# Designing a minibinder for a BON domain-containing protein

The target is a BON domain-containing protein from Bacillota.

Target sequence: MALEEDVLKEFWGQVKADPDLAAQAITARFEGRVVYLSGTCATWDQVVRCGHIAGALPGVKGVINDLKTRG

Starting binder: SSPEAFEKLLERIEKAAEAAKNGSPEEKMRVFRDVAREFWAENEDADEFTKEEQSRLEGIVTSILRDLGFSDDEVRLLVDFMLYSFRVNR

This is the structural model for those sequences.
């Protein structure tokens, strides 16, 4: 519970700091040490970059990336 | 992860790649995400992948995708997708 809040806060901090990602319609949750991403991005590079951000967070063992492109 | 779980993961990756090789970019991403979801659902208590497991996963997935005719750009994106789905122990 406390770890989940810290992981998601850090995820959003990095996403909001990236001008290419800050405007994208991204949602995230963290359960069982796995980050679940959903929503849309403009490009596949943005989808992959969100996965790398999530996977690099302390305490994350895996990422399920359901982000899609609008294009 | 256990050797049995890792081998089952590789089998599912190969089946997913074969099933999606002629599919849309969305279908390719979906089938690989489903593989990751199935792994973590079946292995809820497993720890992170070791560096050796992740390196092996990278090499095997790269080989599978190239043998099935995926483009270099597709190989790069799908391998990156799989690698962040299965992070190393820190």
């Amino acid at each position: 519970m406390a770890l989940e809040e810290d992981v998601l806060k850090e995820f959003w901090g990095q996403v909001k700091a990236d001008p290419d990602l800050a405007a994208q319609a991204i949602t995230a949750r963290f359960e069982g040490r796995v980050v679940y991403l959903s929503g849309t991005c403009a490009t596949w590079d943005q989808v992959v970059r969100c996965g790398h951000i999530a996977g690099a967070l302390p305490g994350v063992k895996g990422v399920i990336n359901d982000l899609k492109t609008r294009g | 992860s256990s050797p049995e779980a890792f081998e089952k993961l590789l089998e599912r990756i190969e089946k997913a790649a074969e099933a999606a090789k002629n599919g849309s970019p969305e279908e390719k991403m979906r089938v690989f995400r489903d593989v990751a979801r199935e792994f973590w659902a079946e292995n809820e208590d497993a720890d992170e992948f070791t560096k050796e497991e992740q390196s092996r996963l990278e090499g095997i997935v790269t080989s599978i995708l190239r043998d099935l005719g995926f483009s270099d750009d597709e190989v790069r994106l799908l391998v990156d997708f799989m690698l962040y789905s299965f992070r190393v122990n820190r």

All structures and binding outcomes here are computed predictions, not assay results.

## Round 1

Q: Does Arg76→Asn strengthen the binder's hold on the target?

A: No, predicted binding stays roughly where it was. Neither side chain makes a lasting target contact from this spot in helix 4. The starting binder remains the working design.

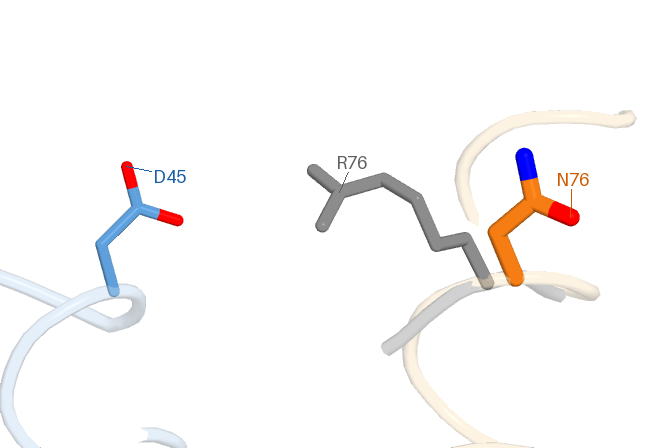
Arg76→Asn near the target's Asp45, with the old side chain gray, the new one orange and target residues blue. Only one of the repeated predictions is pictured each time, with dashes for its possible hydrogen bonds; the text counts only contacts that most of the models share.

## Round 2

Q: Might the variant with Tyr84→Arg and Ser85→Asn bind more poorly?

A: Yes, far poorer binding is expected. In helix 4, Tyr84 lies against the target's Val48, Gly51, His52 and Val63 and hydrogen-bonds to its Asn65, while Ser85 bonds to the target's Val63 backbone. The variant cannot be placed reliably, and either change could be responsible.

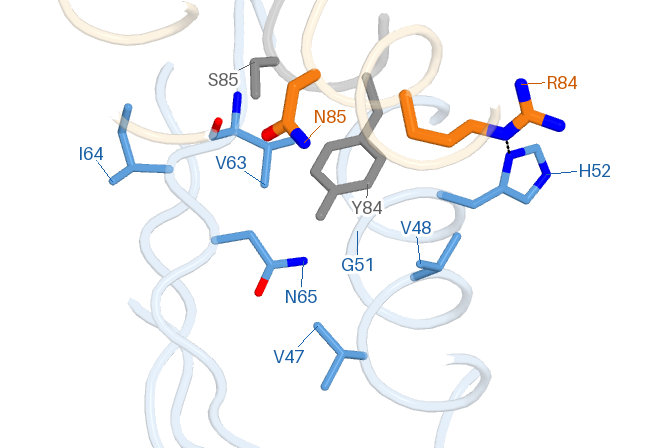
Tyr84→Arg and Ser85→Asn, with the target's Val48, His52, Val63 and Asn65.

## Round 3

Q: I need a binder at least as good as the working design. Does Ala46→Gln clear that bar?

A: Yes, it is predicted to match it. This loop residue hydrogen-bonds to the target's Lys61 through its backbone, which glutamine does equally. Ala46 stays.

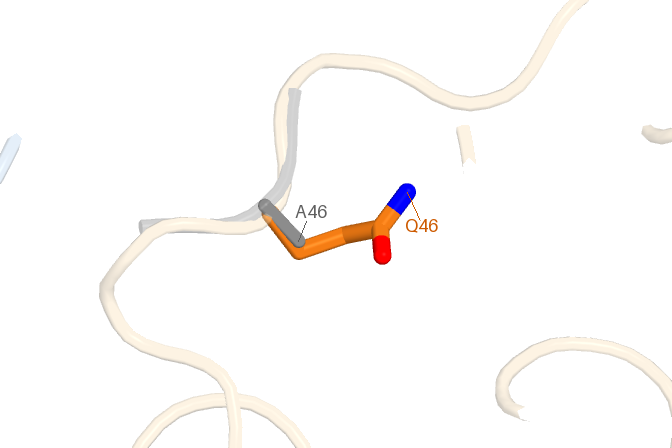
Ala46→Gln, with no target residue close enough to draw.

## Round 4

Q: Would you keep or drop Glu26→Gln with Glu44→Asp?

A: Either way; predicted binding doesn't shift. Gln26 in helix 2 still touches the target's Trp44 and adds a hydrogen bond to its Thr69 backbone. The binder's loop residue 44 keeps its backbone bond to the target's Lys61. Neither change is carried forward.

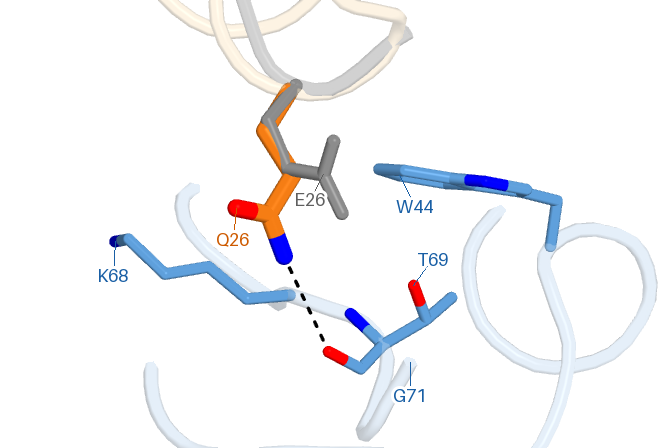
Glu26→Gln, with the target's Trp44, Lys68 and Thr69.

## Round 5

Q: Does the variant with Glu48→Asp, Phe81→Glu, Tyr84→Leu and Arg90→Leu retain less affinity?

A: Yes, it is predicted to retain less, and its placement is uncertain. The changes affect Glu48's salt bridge to the target's Arg33, Phe81's contact with the target's Asn65, and Tyr84's broad footprint. Arg90 has no steady partner. No single culprit can be named.

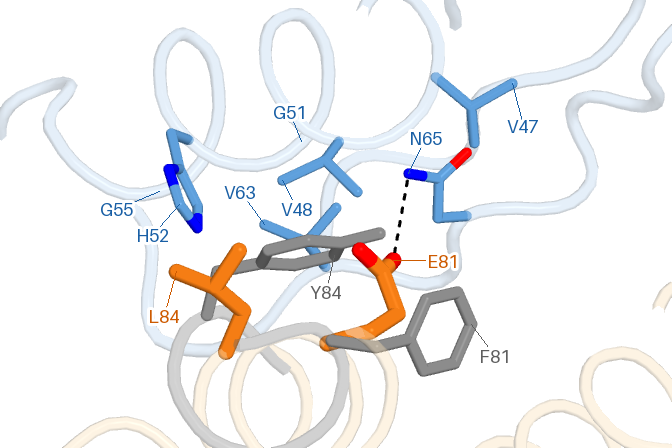
Tyr84→Leu and Phe81→Glu, with the target's Val48, His52 and Asn65.

## Round 6

Q: Do Glu26→Ala, Arg33→Lys, Ala36→Gly and Arg87→His together strengthen binding?

A: No, predicted binding gets weaker, with no trustworthy arrangement to inspect. The binder's Arg33 forms a salt bridge with the target's Asp66, and Arg87 bonds to the target's Gly55 backbone. The replacements may disturb these links, and glycine may loosen helix 2.

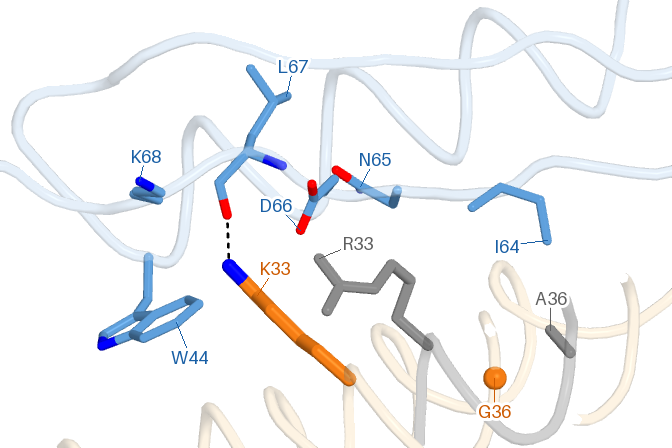
Arg33→Lys and Ala36→Gly, with the target's Ile64, Asn65 and Asp66.

## Round 7

Q: Might the Met29→Phe variant bind more poorly?

A: No; it should bind better. From helix 2, methionine reaches only the target's Trp44, whereas phenylalanine also reaches its Val48. The ring probably covers this hydrophobic patch more fully. Nearby, the binder's Phe81 gains contact with Val48, and Tyr84 switches its hydrogen bond from the target's Asn65 to His52. Phe29 joins the working design.

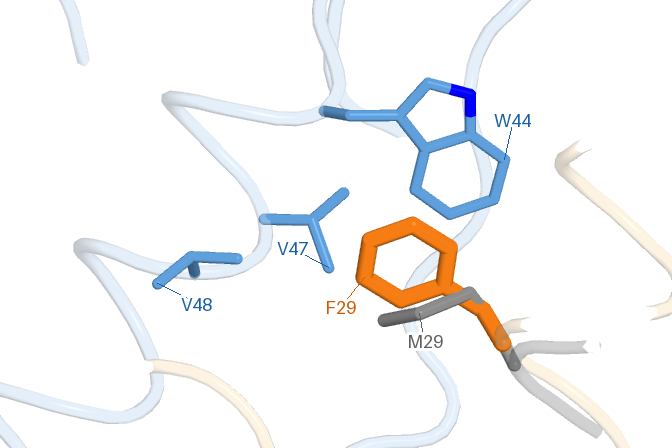
Met29→Phe, with the target's Trp44, Val47 and Val48.

## Round 8

Q: Does a variant with Phe29→Thr, Arg33→Asp, Leu77→Phe and Asp80→Ile at least equal the working design?

A: No, it is predicted to fall far short. No dependable complex emerges, so explanations are guesses. Threonine gives up the aromatic ring, and the binder's Asp33 would face the target's Asp66, replacing attraction with repulsion. The two helix 4 changes may also contribute.

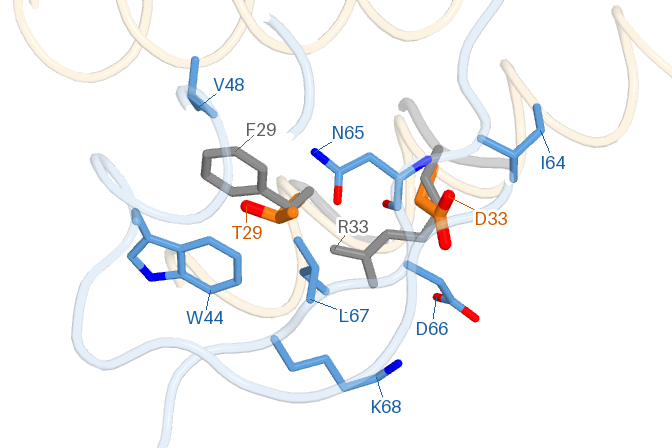
Arg33→Asp and Phe29→Thr laid onto the earlier design's pose, with the target's Trp44, Val48 and Asp66.

## Round 9

Q: Would you keep or drop Glu44→Asp with Tyr84→Asn?

A: Keep them; predicted binding improves greatly. Asn84 still touches the target's Gly51 and His52, but hydrogen-bonds to the Val48 backbone instead of His52. A compact amide plausibly fits close against this helix, where glycine leaves room. Asp44 preserves its backbone bond, and the binder's Arg87 gains one, both to the target's Lys61. Round 4 hints that Asn84 matters more, though it is never tested alone. Both changes enter the working design.

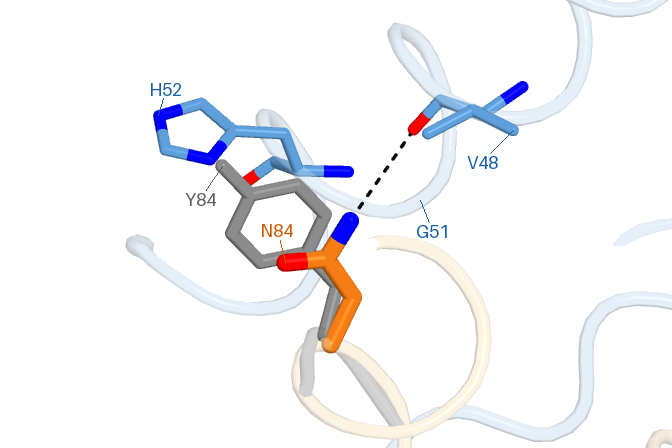
Tyr84→Asn, with the target's Val48, Gly51 and His52.

## Round 10

Q: Does the variant with Glu26→Leu and Ser85→Val retain less affinity?

A: Yes, far less is predicted, and its position on the target is unclear. Valine lacks the hydroxyl that serine can offer the target's Val63 backbone, and its branching may crowd the backbone pairing. Leu26, replacing a residue beside the target's Trp44, cannot be excluded.

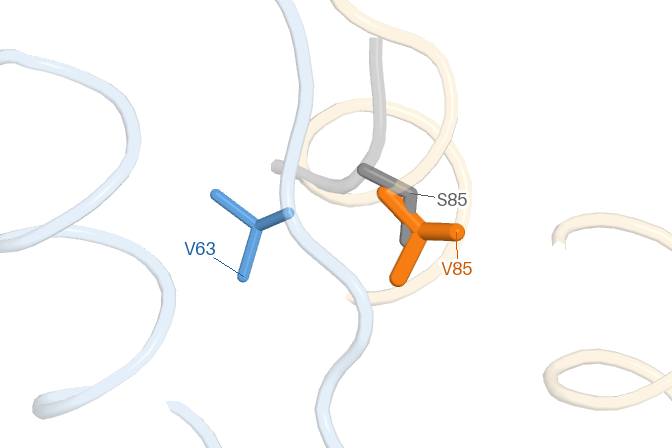
Ser85→Val, with the target's Val63.

## Round 11

Q: Do Ala46→Trp and Leu77→Lys strengthen the binder's hold?

A: No, predicted binding gets much weaker. Trp46 keeps the backbone bond to the target's Lys61. In helix 4, Leu77 rests against the target's Asp45 and Val48, which lysine only grazes. Lost hydrophobic contact is a plausible cause, though tryptophan's bulk may also matter.

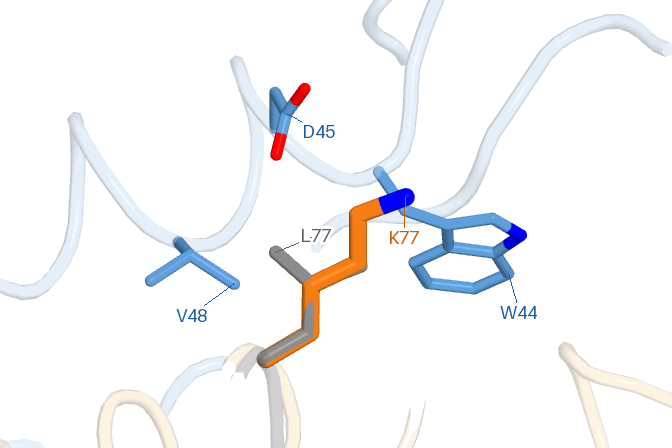
Leu77→Lys, with the target's Trp44, Asp45 and Val48.

## Round 12

Q: Might the variant with Arg37→Asn and Asn84→Ser bind more poorly?

A: Yes, poorer binding is expected. Asn37 in helix 2 still touches the target's Ile64. Ser84 stays against the target's Gly51 and His52 but loses the bond to its Val48 backbone, perhaps because serine is too short. New contacts from the binder's Leu77 and Asp80 apparently do not compensate.

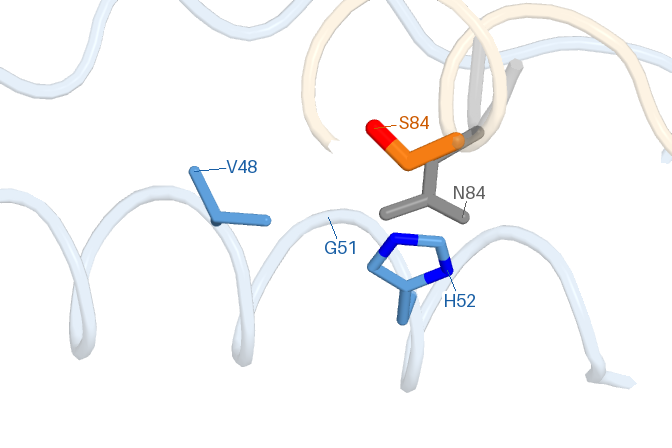
Asn84→Ser, with the target's Val48, Gly51 and His52.

## Round 13

Q: I need to match the working design or beat it. Do Trp40→Glu, Ala46→Glu, Glu48→Trp and Arg87→Met manage that?

A: No, the prediction falls far short. Glu40 bonds to the target's Tyr36 but loses tryptophan's contact with Lys61 and Gly62. Both salt bridges to the target's Arg33 vanish, as do the backbone bonds from binder positions 44, 46 and 87 to Lys61. The loop's polar network seems to unravel.

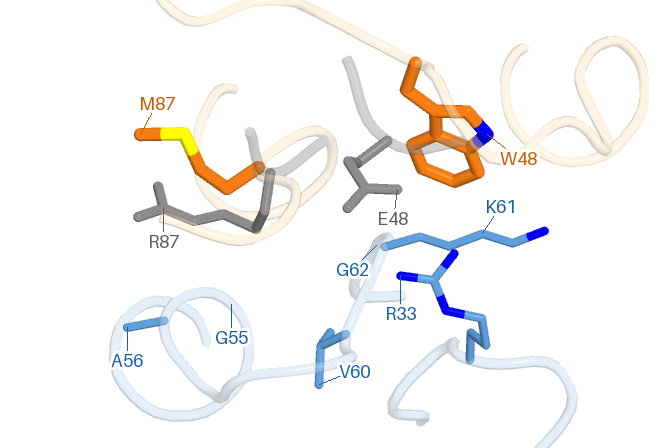
Arg87→Met and Glu48→Trp, with the target's Arg33, Gly55, Lys61 and Gly62.

## Round 14

Q: Would you keep or drop Glu26→Arg?

A: Either way; predicted binding is about the same. Arginine keeps contact with the target's Trp44 and bonds to its Thr69 backbone, but sits near its positive Lys68. Gain and repulsion may cancel. Glu26 stays.

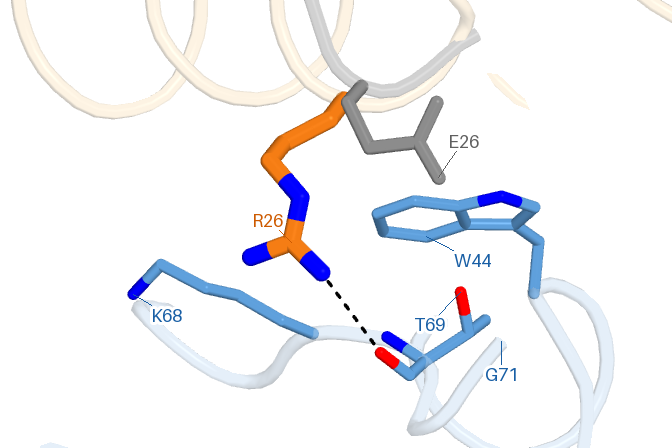
Glu26→Arg, with the target's Trp44, Lys68 and Thr69.

## Round 15

Q: Does the variant with Trp40→Tyr and Phe86→Glu retain less affinity?

A: Yes, much less is predicted, and the model cannot settle on a placement. From helix 2, Trp40 spans the target's Val34, Lys61, Gly62 and Ile64, which a smaller ring may cover poorly. The loop residue Phe86 hardly meets the target but could support the binder's fold.

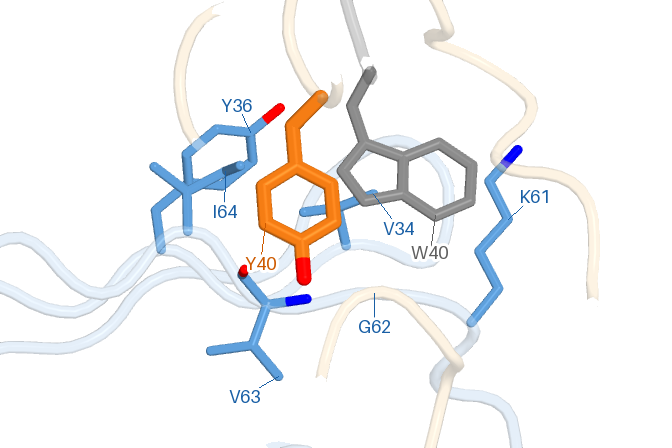
Trp40→Tyr laid onto the earlier design's pose, with the target's Val34, Lys61, Gly62 and Ile64.

## Round 16

Q: Do Pro25→Met, Glu26→Arg, Ala46→Leu and Arg87→Pro strengthen binding?

A: Yes, predicted binding strengthens greatly. Pro87 gives up arginine's hydrogen bonds but nestles against the target's Gly55, Val60, Lys61 and Gly62; its rigid ring may suit this shallow surface. Met25 and Arg26 touch the target's Trp44, and Leu46 keeps its backbone bond. The binder's Phe29 now reaches the target's Val47, and Leu77 reaches Trp44. Arg26 alone made no difference, but the credit cannot be divided further. All four enter the working design.

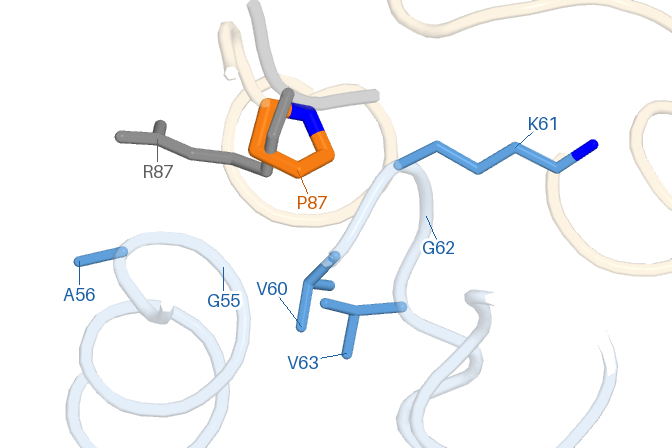
Arg87→Pro, with the target's Gly55, Val60, Lys61 and Gly62.

## Round 17

Q: Might the variant with Glu14→Arg and Asp72→Glu bind more poorly?

A: No; binding should be similar. These positions, in helices 1 and 4, have no lasting target contact before or after. The working design is unchanged.

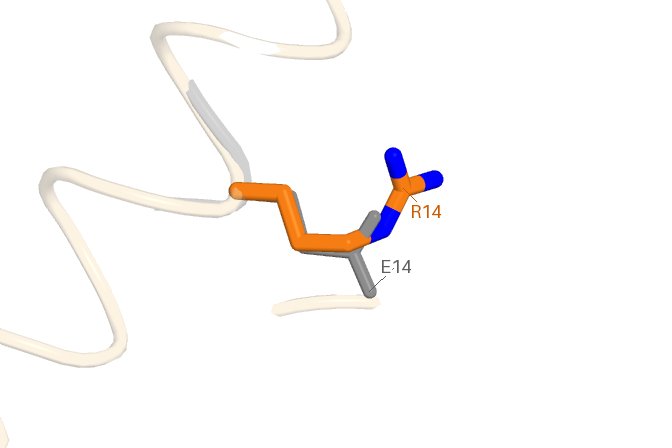
Glu14→Arg, with no target residue close enough to draw.

## Round 18

Q: Is the variant with Pro3→Ala and Glu18→Leu at least as good as the working design?

A: Yes, it is predicted to match it. Both positions lie in helix 1, and neither engages the target with either side chain. Neither change is adopted.

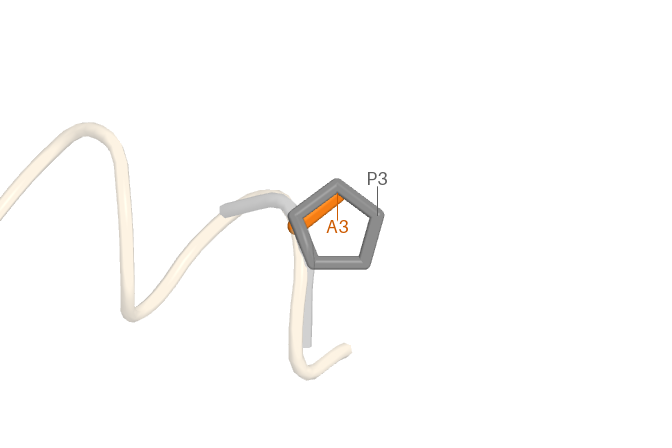
Pro3→Ala, with no target residue close enough to draw.

## What this target wants

The best design comes from round 16 and is predicted to bind far better than the start, with a confidently modelled interface. It carries Pro25→Met, Glu26→Arg, Met29→Phe, Glu44→Asp, Ala46→Leu, Tyr84→Asn and Arg87→Pro.

Final binder: SSPEAFEKLLERIEKAAEAAKNGSMREKFRVFRDVAREFWAENDDLDEFTKEEQSRLEGIVTSILRDLGFSDDEVRLLVDFMLNSFPVNR

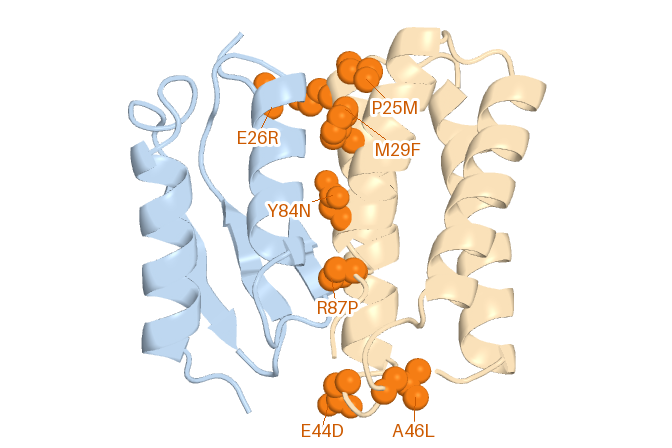
The final complex, with the target pale blue, the binder pale orange and side chains that differ from the start as orange spheres.

The predictions favor hydrophobic cover for the target's Trp44, Val47 and Val48, supplied by the binder's Phe29, Leu77 and Met25. Only Phe29 shows its benefit in isolation. They also favor a large aromatic, Trp40, over the target's Val34, Lys61 and Gly62.

Where the target exposes backbone, the predictions favor compact binder residues: Asn84 bonding to Val48, Ser85 bonding to Val63, and Pro87 resting beside Gly55. Charges pair up around these contacts. The binder's Arg33 meets the target's Asp66, its Asp47 and Glu48 meet the target's Arg33, and in the final model its Arg76 meets the target's Asp45.

The predictions disfavor variants that shrink Trp40, replace Ser85, put lysine at 77, shorten Asn84 to serine or disrupt the salt bridges at binder positions 33 and 48, though each warning comes from combined changes. The changes tried away from the interface leave predicted binding about the same.